# A nanobody against the UPF0235 protein HY04AAS1_1378

The starting design was a 125-residue nanobody that sat across a strand and a helix of its target, the UPF0235 protein HY04AAS1_1378 from Hydrogenobaculum sp. Every structure and outcome here was computed by prediction, and none was measured.

Target sequence: MILRVKVKPNAKTVSVEQLEDKSLKISIKSPPVNGKANEELIKVLSEFLKVSKSKINIKAGKSSREKLVEIYD

Starting nanobody: EVQLVESGGGVVQPGGSLRLSCAASGFAVSEYWMYWYRQAAGIERELIAYIFDSGFIKYVDSVKGRFTISRDNSENTMYLQMNSLRAEDTGLYYCARFPEGGKWTPDGPLAGLHWGQGTLVTVSS

Predicted starting complex, target first:
Amino acid sequence: MILRVKVKPNAKTVSVEQLEDKSLKISIKSPPVNGKANEELIKVLSEFLKVSKSKINIKAGKSSREKLVEIYD
Amino acid sequence: EVQLVESGGGVVQPGGSLRLSCAASGFAVSEYWMYWYRQAAGIERELIAYIFDSGFIKYVDSVKGRFTISRDNSENTMYLQMNSLRAEDTGLYYCARFPEGGKWTPDGPLAGLHWGQGTLVTVSS
Repeated sequence: MILRVKVKPNAKTVSVEQLEDKSLKISIKSPPVNGKANEELIKVLSEFLKVSKSKINIKAGKSSREKLVEIYD
Repeated sequence: EVQLVESGGGVVQPGGSLRLSCAASGFAVSEYWMYWYRQAAGIERELIAYIFDSGFIKYVDSVKGRFTISRDNSENTMYLQMNSLRAEDTGLYYCARFPEGGKWTPDGPLAGLHWGQGTLVTVSS
């Protein structure tokens, strides 16, 4: 499965919203530096989807707030 | 406006089967993330399966291989086929829809979901 994700780093709270275009807005606390935001994004998606972190792969946009994320079943 | 009605619960012996229905109104089941939860006495509702608008399906390990989620978009209904039922499957079964404009948070994963009233499944010998 491929998810379109729009990341909001430096947020006060962690959250997941589905937007009207069916992408996910994901708020995370980490700053967008040294892969910290990507690490927290994977953790949040793992908890939200109830899948192992090893099943979550950022396919594109690793340095961008707009990402394509692949979820293996 | 948004309404979910679960049905199909009942009493069944271990190893038996049941098919639950989640009839939806006010929205199309094909356009939202839809969930099945269950609640045994004295514990929190637990997620057991979901189906995304894309058709992606996930089961928790305790039901994987025994339960099958599906939907019929012409009937606007989601289903849960439960096979090889065990005593630990006893509980109230709820369907839920992820809210448009709502938020999931780690501290309250049930917050913002639209819920049905539940259907009781009892697995006893």

Numbering is sequential along each chain and follows no antibody scheme.

The binder's CDR3 ran beside target residues V14 to Q18. Within that loop, F98 and W104 also reached the target's helix at F48, and E100 lay near target E20. From CDR1, W33 touched target Q18, L24 and F48, while the backbone of E31 hydrogen-bonded to target K22. CDR2 residues Y50, F52, F56 and K58, with framework L47, covered the end of the target's helix and its two termini.

## CDR3 along the target's strand

Trial 1 changed W to F at position 104. The tryptophan had rested against target V16, E47 and F48, with a main-chain hydrogen bond to V16. On assessment, the mutant was predicted to underperform the baseline, meaning the best design so far, and it was dropped. It could not be placed reliably on the target, so the idea that the smaller ring left the site underfilled was only an inference.

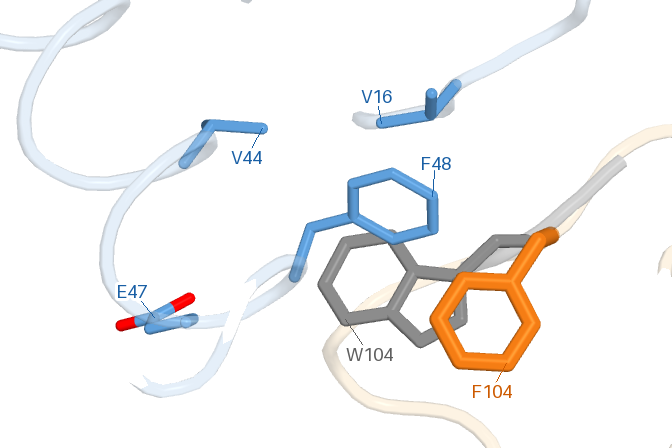
W to F at binder position 104, with the old side chain in gray, the new one in orange and target V16, V44, E47 and F48 in blue. In every panel, a dashed line is a polar contact in that particular model; the description keeps to bonds found in a majority of the models.

Trial 2 changed F to H at position 98, where the phenyl ring had touched target E17, Q18 and F48. In the prediction this mutation disfavored binding, and the starting design stayed. Again there was no trustworthy pose to inspect. Histidine is smaller and more polar, and was plausibly a poorer neighbor for target F48.

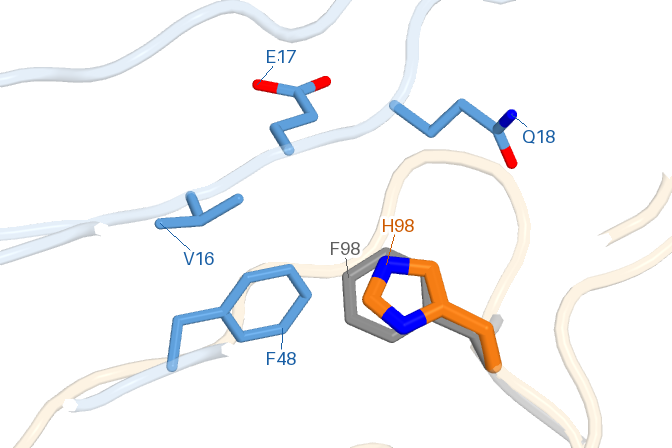
F to H at binder position 98, with target V16, E17, Q18 and F48.

Trial 3 changed E to P at position 100, whose carboxylate had sat close to that of target E20. The predicted outcome was a large gain of affinity, and this became the baseline. The proline lay against target E20, and binder G101 and G102 formed main-chain hydrogen bonds with target Q18, although binder K103 left target E17. Removing the repulsion between like charges probably let the loop settle against the strand.

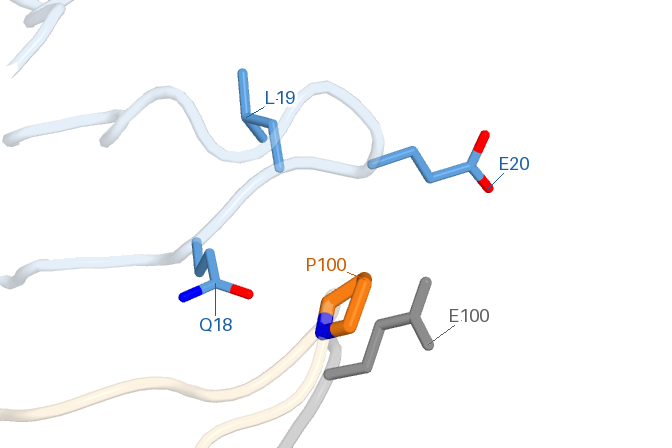
E to P at binder position 100, with target Q18, L19 and E20.

Trial 4 changed G to T at position 101, one of the glycines now bonded to the backbone of target Q18. Relative to the baseline, the mutant was expected to bind far worse, and it was set aside. The threonine held no lasting contact. Binder F98 lost target Q18 and the more distant F56 lost target I71 and D73, while K103 regained target E17. Glycine allows backbone angles that a branched residue resists, so threonine may have distorted the loop and shifted the whole binder.

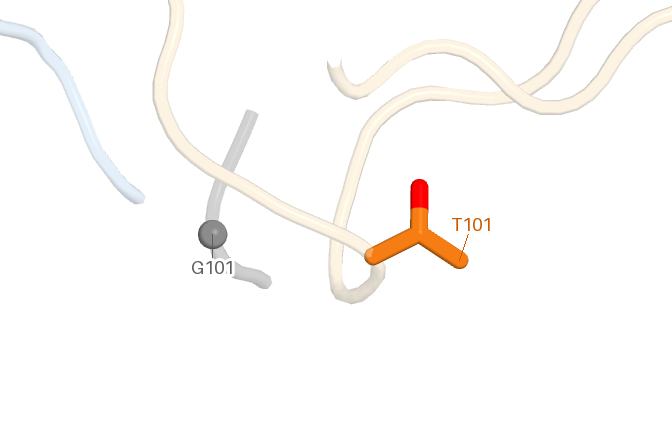
G to T at binder position 101, with the old binder laid onto the new pose and no target residue near enough to draw.

Trial 5 changed F to L at position 98, which in this baseline touched target Q18 and F48. What the variant did to predicted binding was reduce it sharply, so phenylalanine stayed. The leucine found no stable partner, and binder G101 and G102 lost their bonds to target Q18. Binder W33 traded target L3 for Q18, and K103 picked up target E17. Hydrophobicity alone was apparently insufficient, and the flat ring may have supported the loop as well as touching the target.

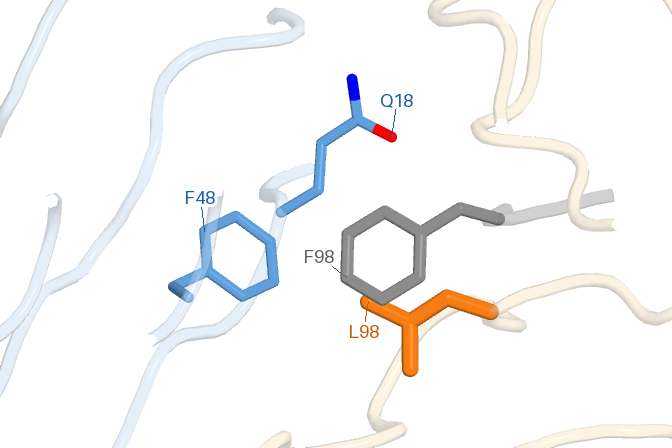
F to L at binder position 98, with target Q18 and F48.

## The far end of CDR3 and the neighboring CDR1

Trial 6 changed D to E at position 107, where the aspartate had made no persistent contact with the target. Placed in the baseline, the mutation seemed favorable to predicted binding, and it was carried forward with P100. The glutamate did not engage the target either. Binder T105 came against target S15, and G102 gave up its bond to target Q18. A small rearrangement of the loop was possible, but the contacts did not clearly explain the gain.

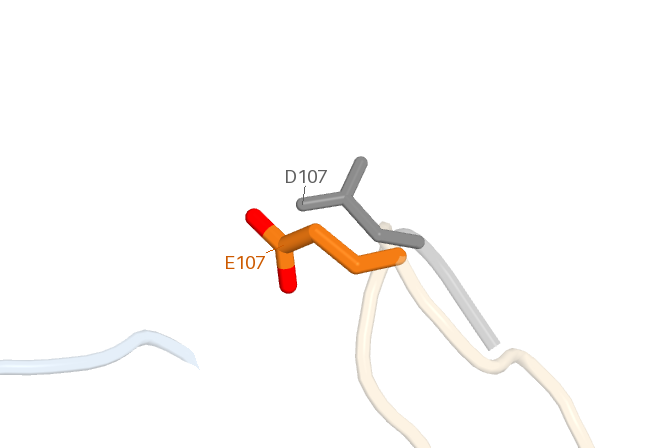
D to E at binder position 107, with no target residue close enough to be shown.

Trial 7 changed W to F at position 33 in CDR1, where the indole had covered target L3, L24 and F48. The mutant was predicted to perform about like the baseline and was not adopted. Phenylalanine kept target L24 and F48 but not L3, while binder F98 added target V16 and E17. A smaller aromatic ring seemed adequate for this hydrophobic patch.

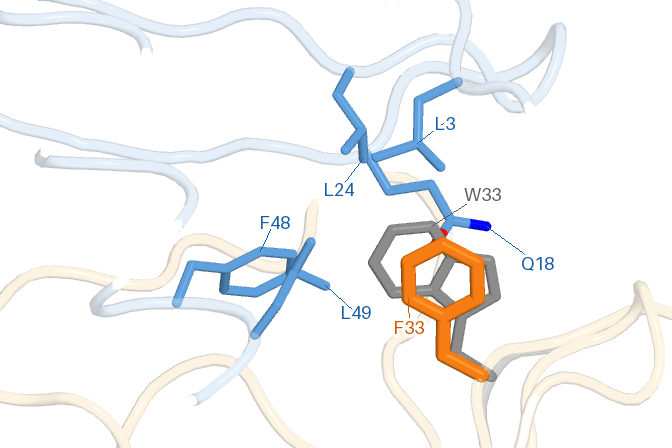
W to F at binder position 33, with target L3, Q18, L24, F48 and L49.

Trial 8 changed T to Y at position 105, which had leaned on target S15. This mutation disfavored binding in the model, and threonine was retained. The tyrosine touched the same serine, so the contacts offered no explanation for the loss. The added bulk had found no new partner.

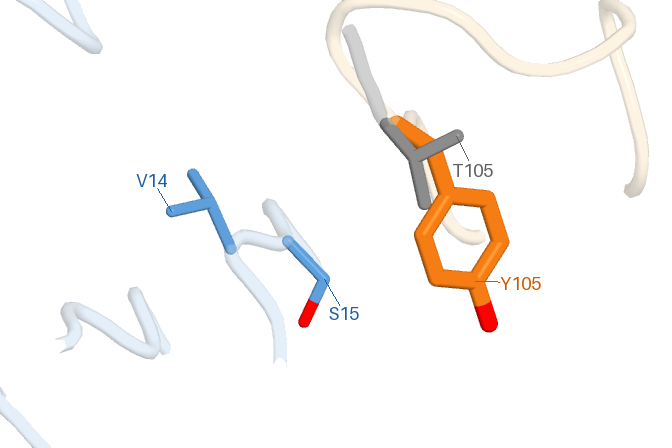
T to Y at binder position 105, with target V14 and S15.

Trial 9 changed W to Q at position 104, where the tryptophan still lay against target V16, E47 and F48. The prediction was a loss of affinity, and the baseline stood. Glutamine preserved the main-chain bond to target V16 and the contact with F48, but no longer packed against V16 or E47. Elsewhere, binder Y32 reached target K22, F98 reached target E17, and G102 bonded again to target Q18. These additions apparently could not replace the broad surface of the indole.

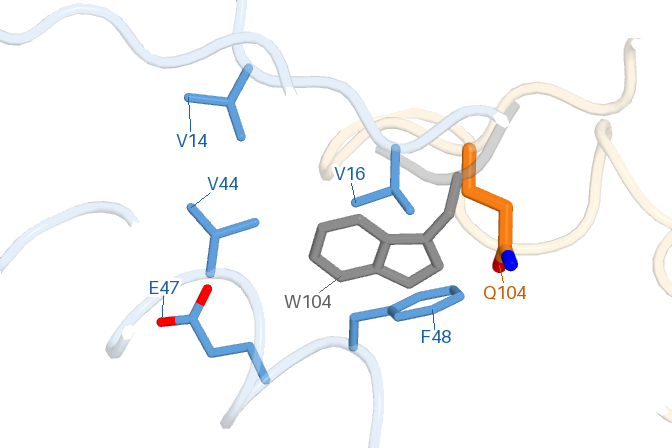
W to Q at binder position 104, with target V14, V16, V44, E47 and F48.

Trial 10 changed Y to N at position 32, a CDR1 residue that had only grazed target Q18 and K22. Relative to the baseline, the mutant was predicted to bind better, and N32 joined P100 and E107. The asparagine itself had no regular contact, but binder F56 gained target Y72 and G102 recovered its bond to target Q18. Removing a bulky, little-used ring from the rim may have let the surrounding loops seat more closely.

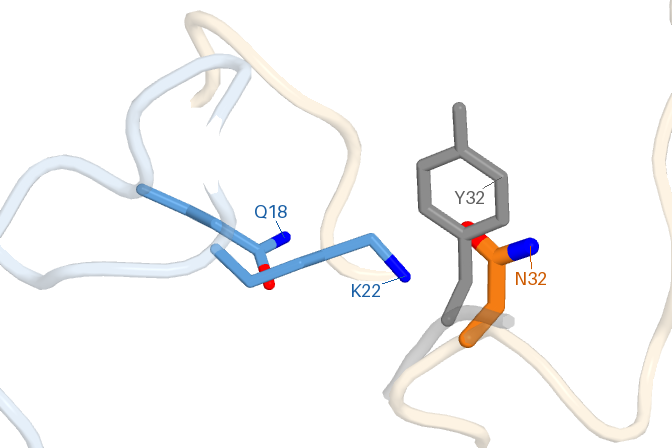
Y to N at binder position 32, with target Q18 and K22.

## CDR3 between strand and helix

Trial 11 changed W to F at position 104 in this newer baseline, where the indole again spanned target V16, E47 and F48. What this did to computed binding was reduce it greatly, and tryptophan was kept. This time there was a pose to read. Like glutamine, phenylalanine held the main-chain bond to target V16 and touched F48, but lost the packing against V16 and E47. Binder K103 also moved from target S15 to E17. Of the residues tried here, it appeared that only tryptophan was large enough to bridge strand and helix.

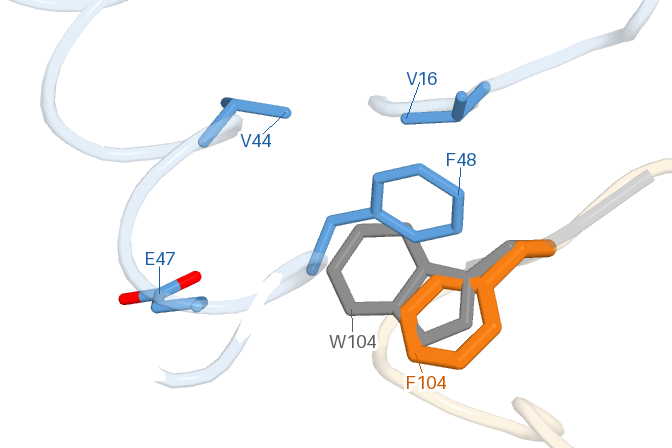
W to F at binder position 104, with target V16, V44, E47 and F48.

Trial 12 changed P to Q at position 100, where the proline had rested on target E20. The mutation seemed inconsequential for predicted binding, so proline remained. Glutamine touched target L19 and E20. Because glutamine is nearly the shape of glutamate but neutral, this suggested that the gain in trial 3 owed more to losing the negative charge than to the rigidity of proline.

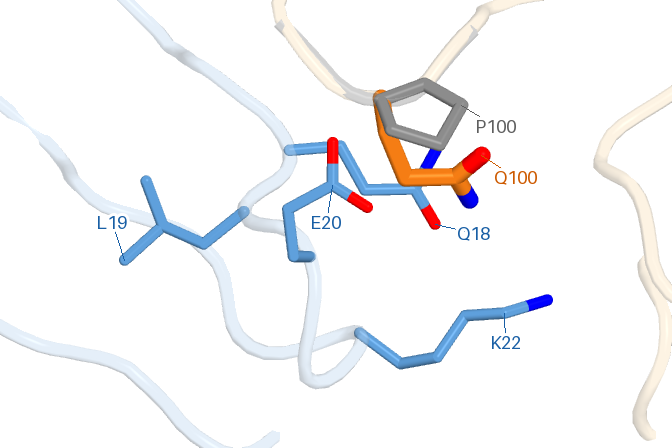
P to Q at binder position 100, with target Q18, L19, E20 and K22.

Trial 13 changed F to Y at position 98, which by then touched target E17, Q18 and F48 and hydrogen-bonded through its backbone to Q18. The mutant was predicted to fall short of the baseline and was dropped. Tyrosine kept the interactions with target Q18 and F48 and added a hydrogen bond to the backbone of V16, but lost E17. The new bond may not have repaid the cost of stripping water from the hydroxyl and fitting it in. Together with histidine and leucine, this pointed to a site suited to a plain, nonpolar aromatic ring.

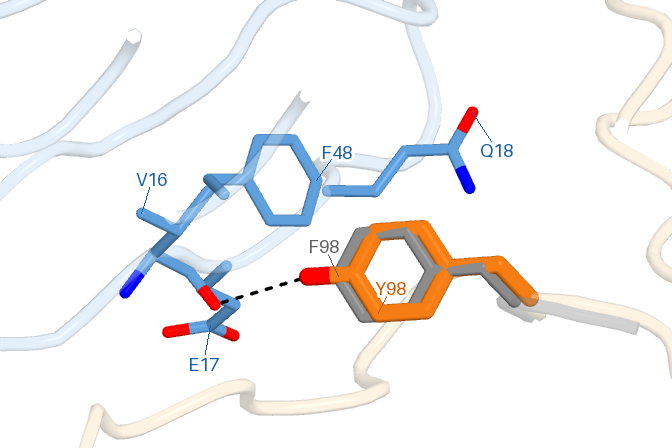
F to Y at binder position 98, with target V16, E17, Q18 and F48.

## The CDR1 and CDR2 surfaces

Trial 14 changed E to K at position 31, whose backbone had hydrogen-bonded to target K22. The mutation had a roughly neutral influence on modelled binding and was not kept. Lysine made the same bond. The charge reversal probably mattered little because the interaction ran through the binder's main chain.

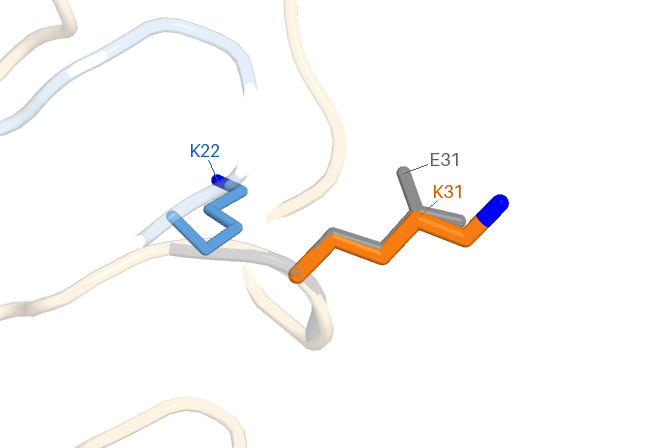
E to K at binder position 31, with target K22.

Trial 15 changed F to Y at position 56 in CDR2, where the ring had lain across target M1, I71, Y72 and D73. The predicted outcome was essentially no change in affinity, and the baseline held. Tyrosine stayed against target M1 and I71, and exchanged the packing with Y72 and D73 for a hydrogen bond to the backbone of Y72. The gain and the loss may have roughly cancelled.

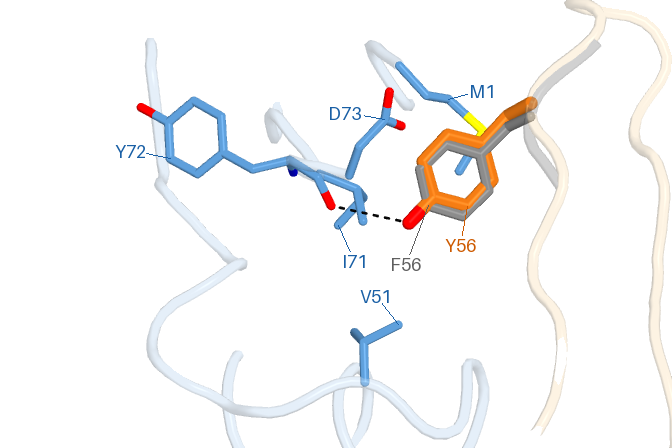
F to Y at binder position 56, with target M1, V51, I71, Y72 and D73.

Trial 16 changed W to F at position 33, now beside binder N32, where the tryptophan still touched target L3, L24 and F48. Relative to the baseline, the mutant was expected to bind about the same, and tryptophan stayed. Phenylalanine retained only target F48, which suggested that the reach to L3 and L24 contributed little.

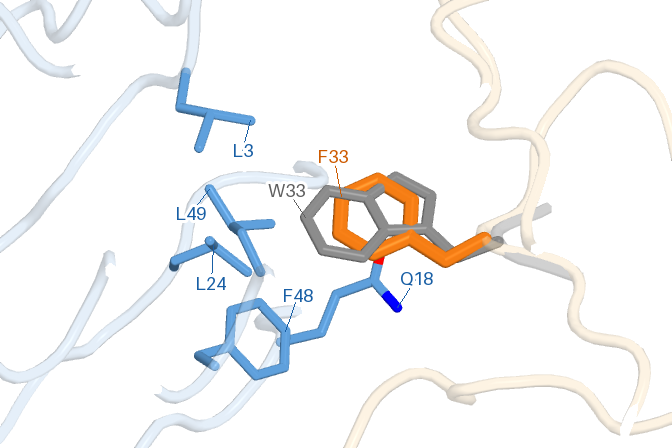
W to F at binder position 33, with target L3, Q18, L24, F48 and L49.

## The interface as a whole

The best design was the one from trial 10, carrying Y to N at position 32, E to P at position 100 and D to E at position 107. It was predicted to bind far better than the start, and its interface was modelled with confidence.

Final nanobody: EVQLVESGGGVVQPGGSLRLSCAASGFAVSENWMYWYRQAAGIERELIAYIFDSGFIKYVDSVKGRFTISRDNSENTMYLQMNSLRAEDTGLYYCARFPPGGKWTPEGPLAGLHWGQGTLVTVSS

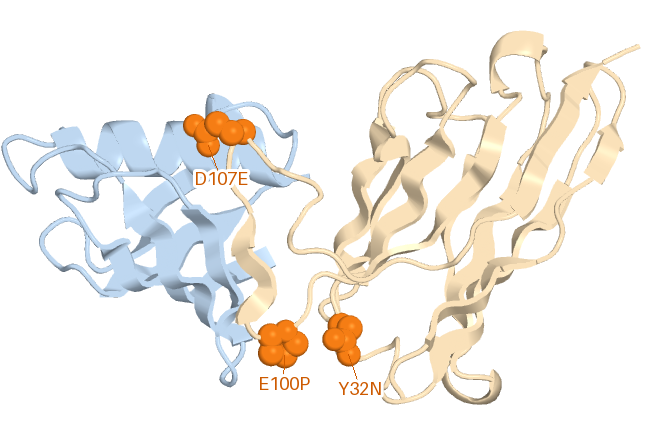
The final complex, with the target in pale blue, the binder in pale orange and the side chains that differ from the start as orange spheres.

The predictions favored a binder whose CDR3 made main-chain hydrogen bonds with target V16 and Q18 while setting aromatic rings against target F48. That meant tryptophan at binder position 104, phenylalanine at 98, glycine at 101 and a neutral residue, proline or glutamine, at 100. They also preferred asparagine to tyrosine at 32 and glutamate to aspartate at 107, presumably through indirect effects.

Other binder positions were more forgiving: 33 accepted tryptophan or phenylalanine, 56 phenylalanine or tyrosine, and 31 either charge. Binder L47, Y50, F52 and K58 covered target L49 to V51 but were never varied. The changes to avoid, by these predictions, were a negative charge facing target E20, a smaller side chain at binder position 104, a polar ring or a leucine at 98, a branched residue such as threonine at 101, and a bulky tyrosine at 105.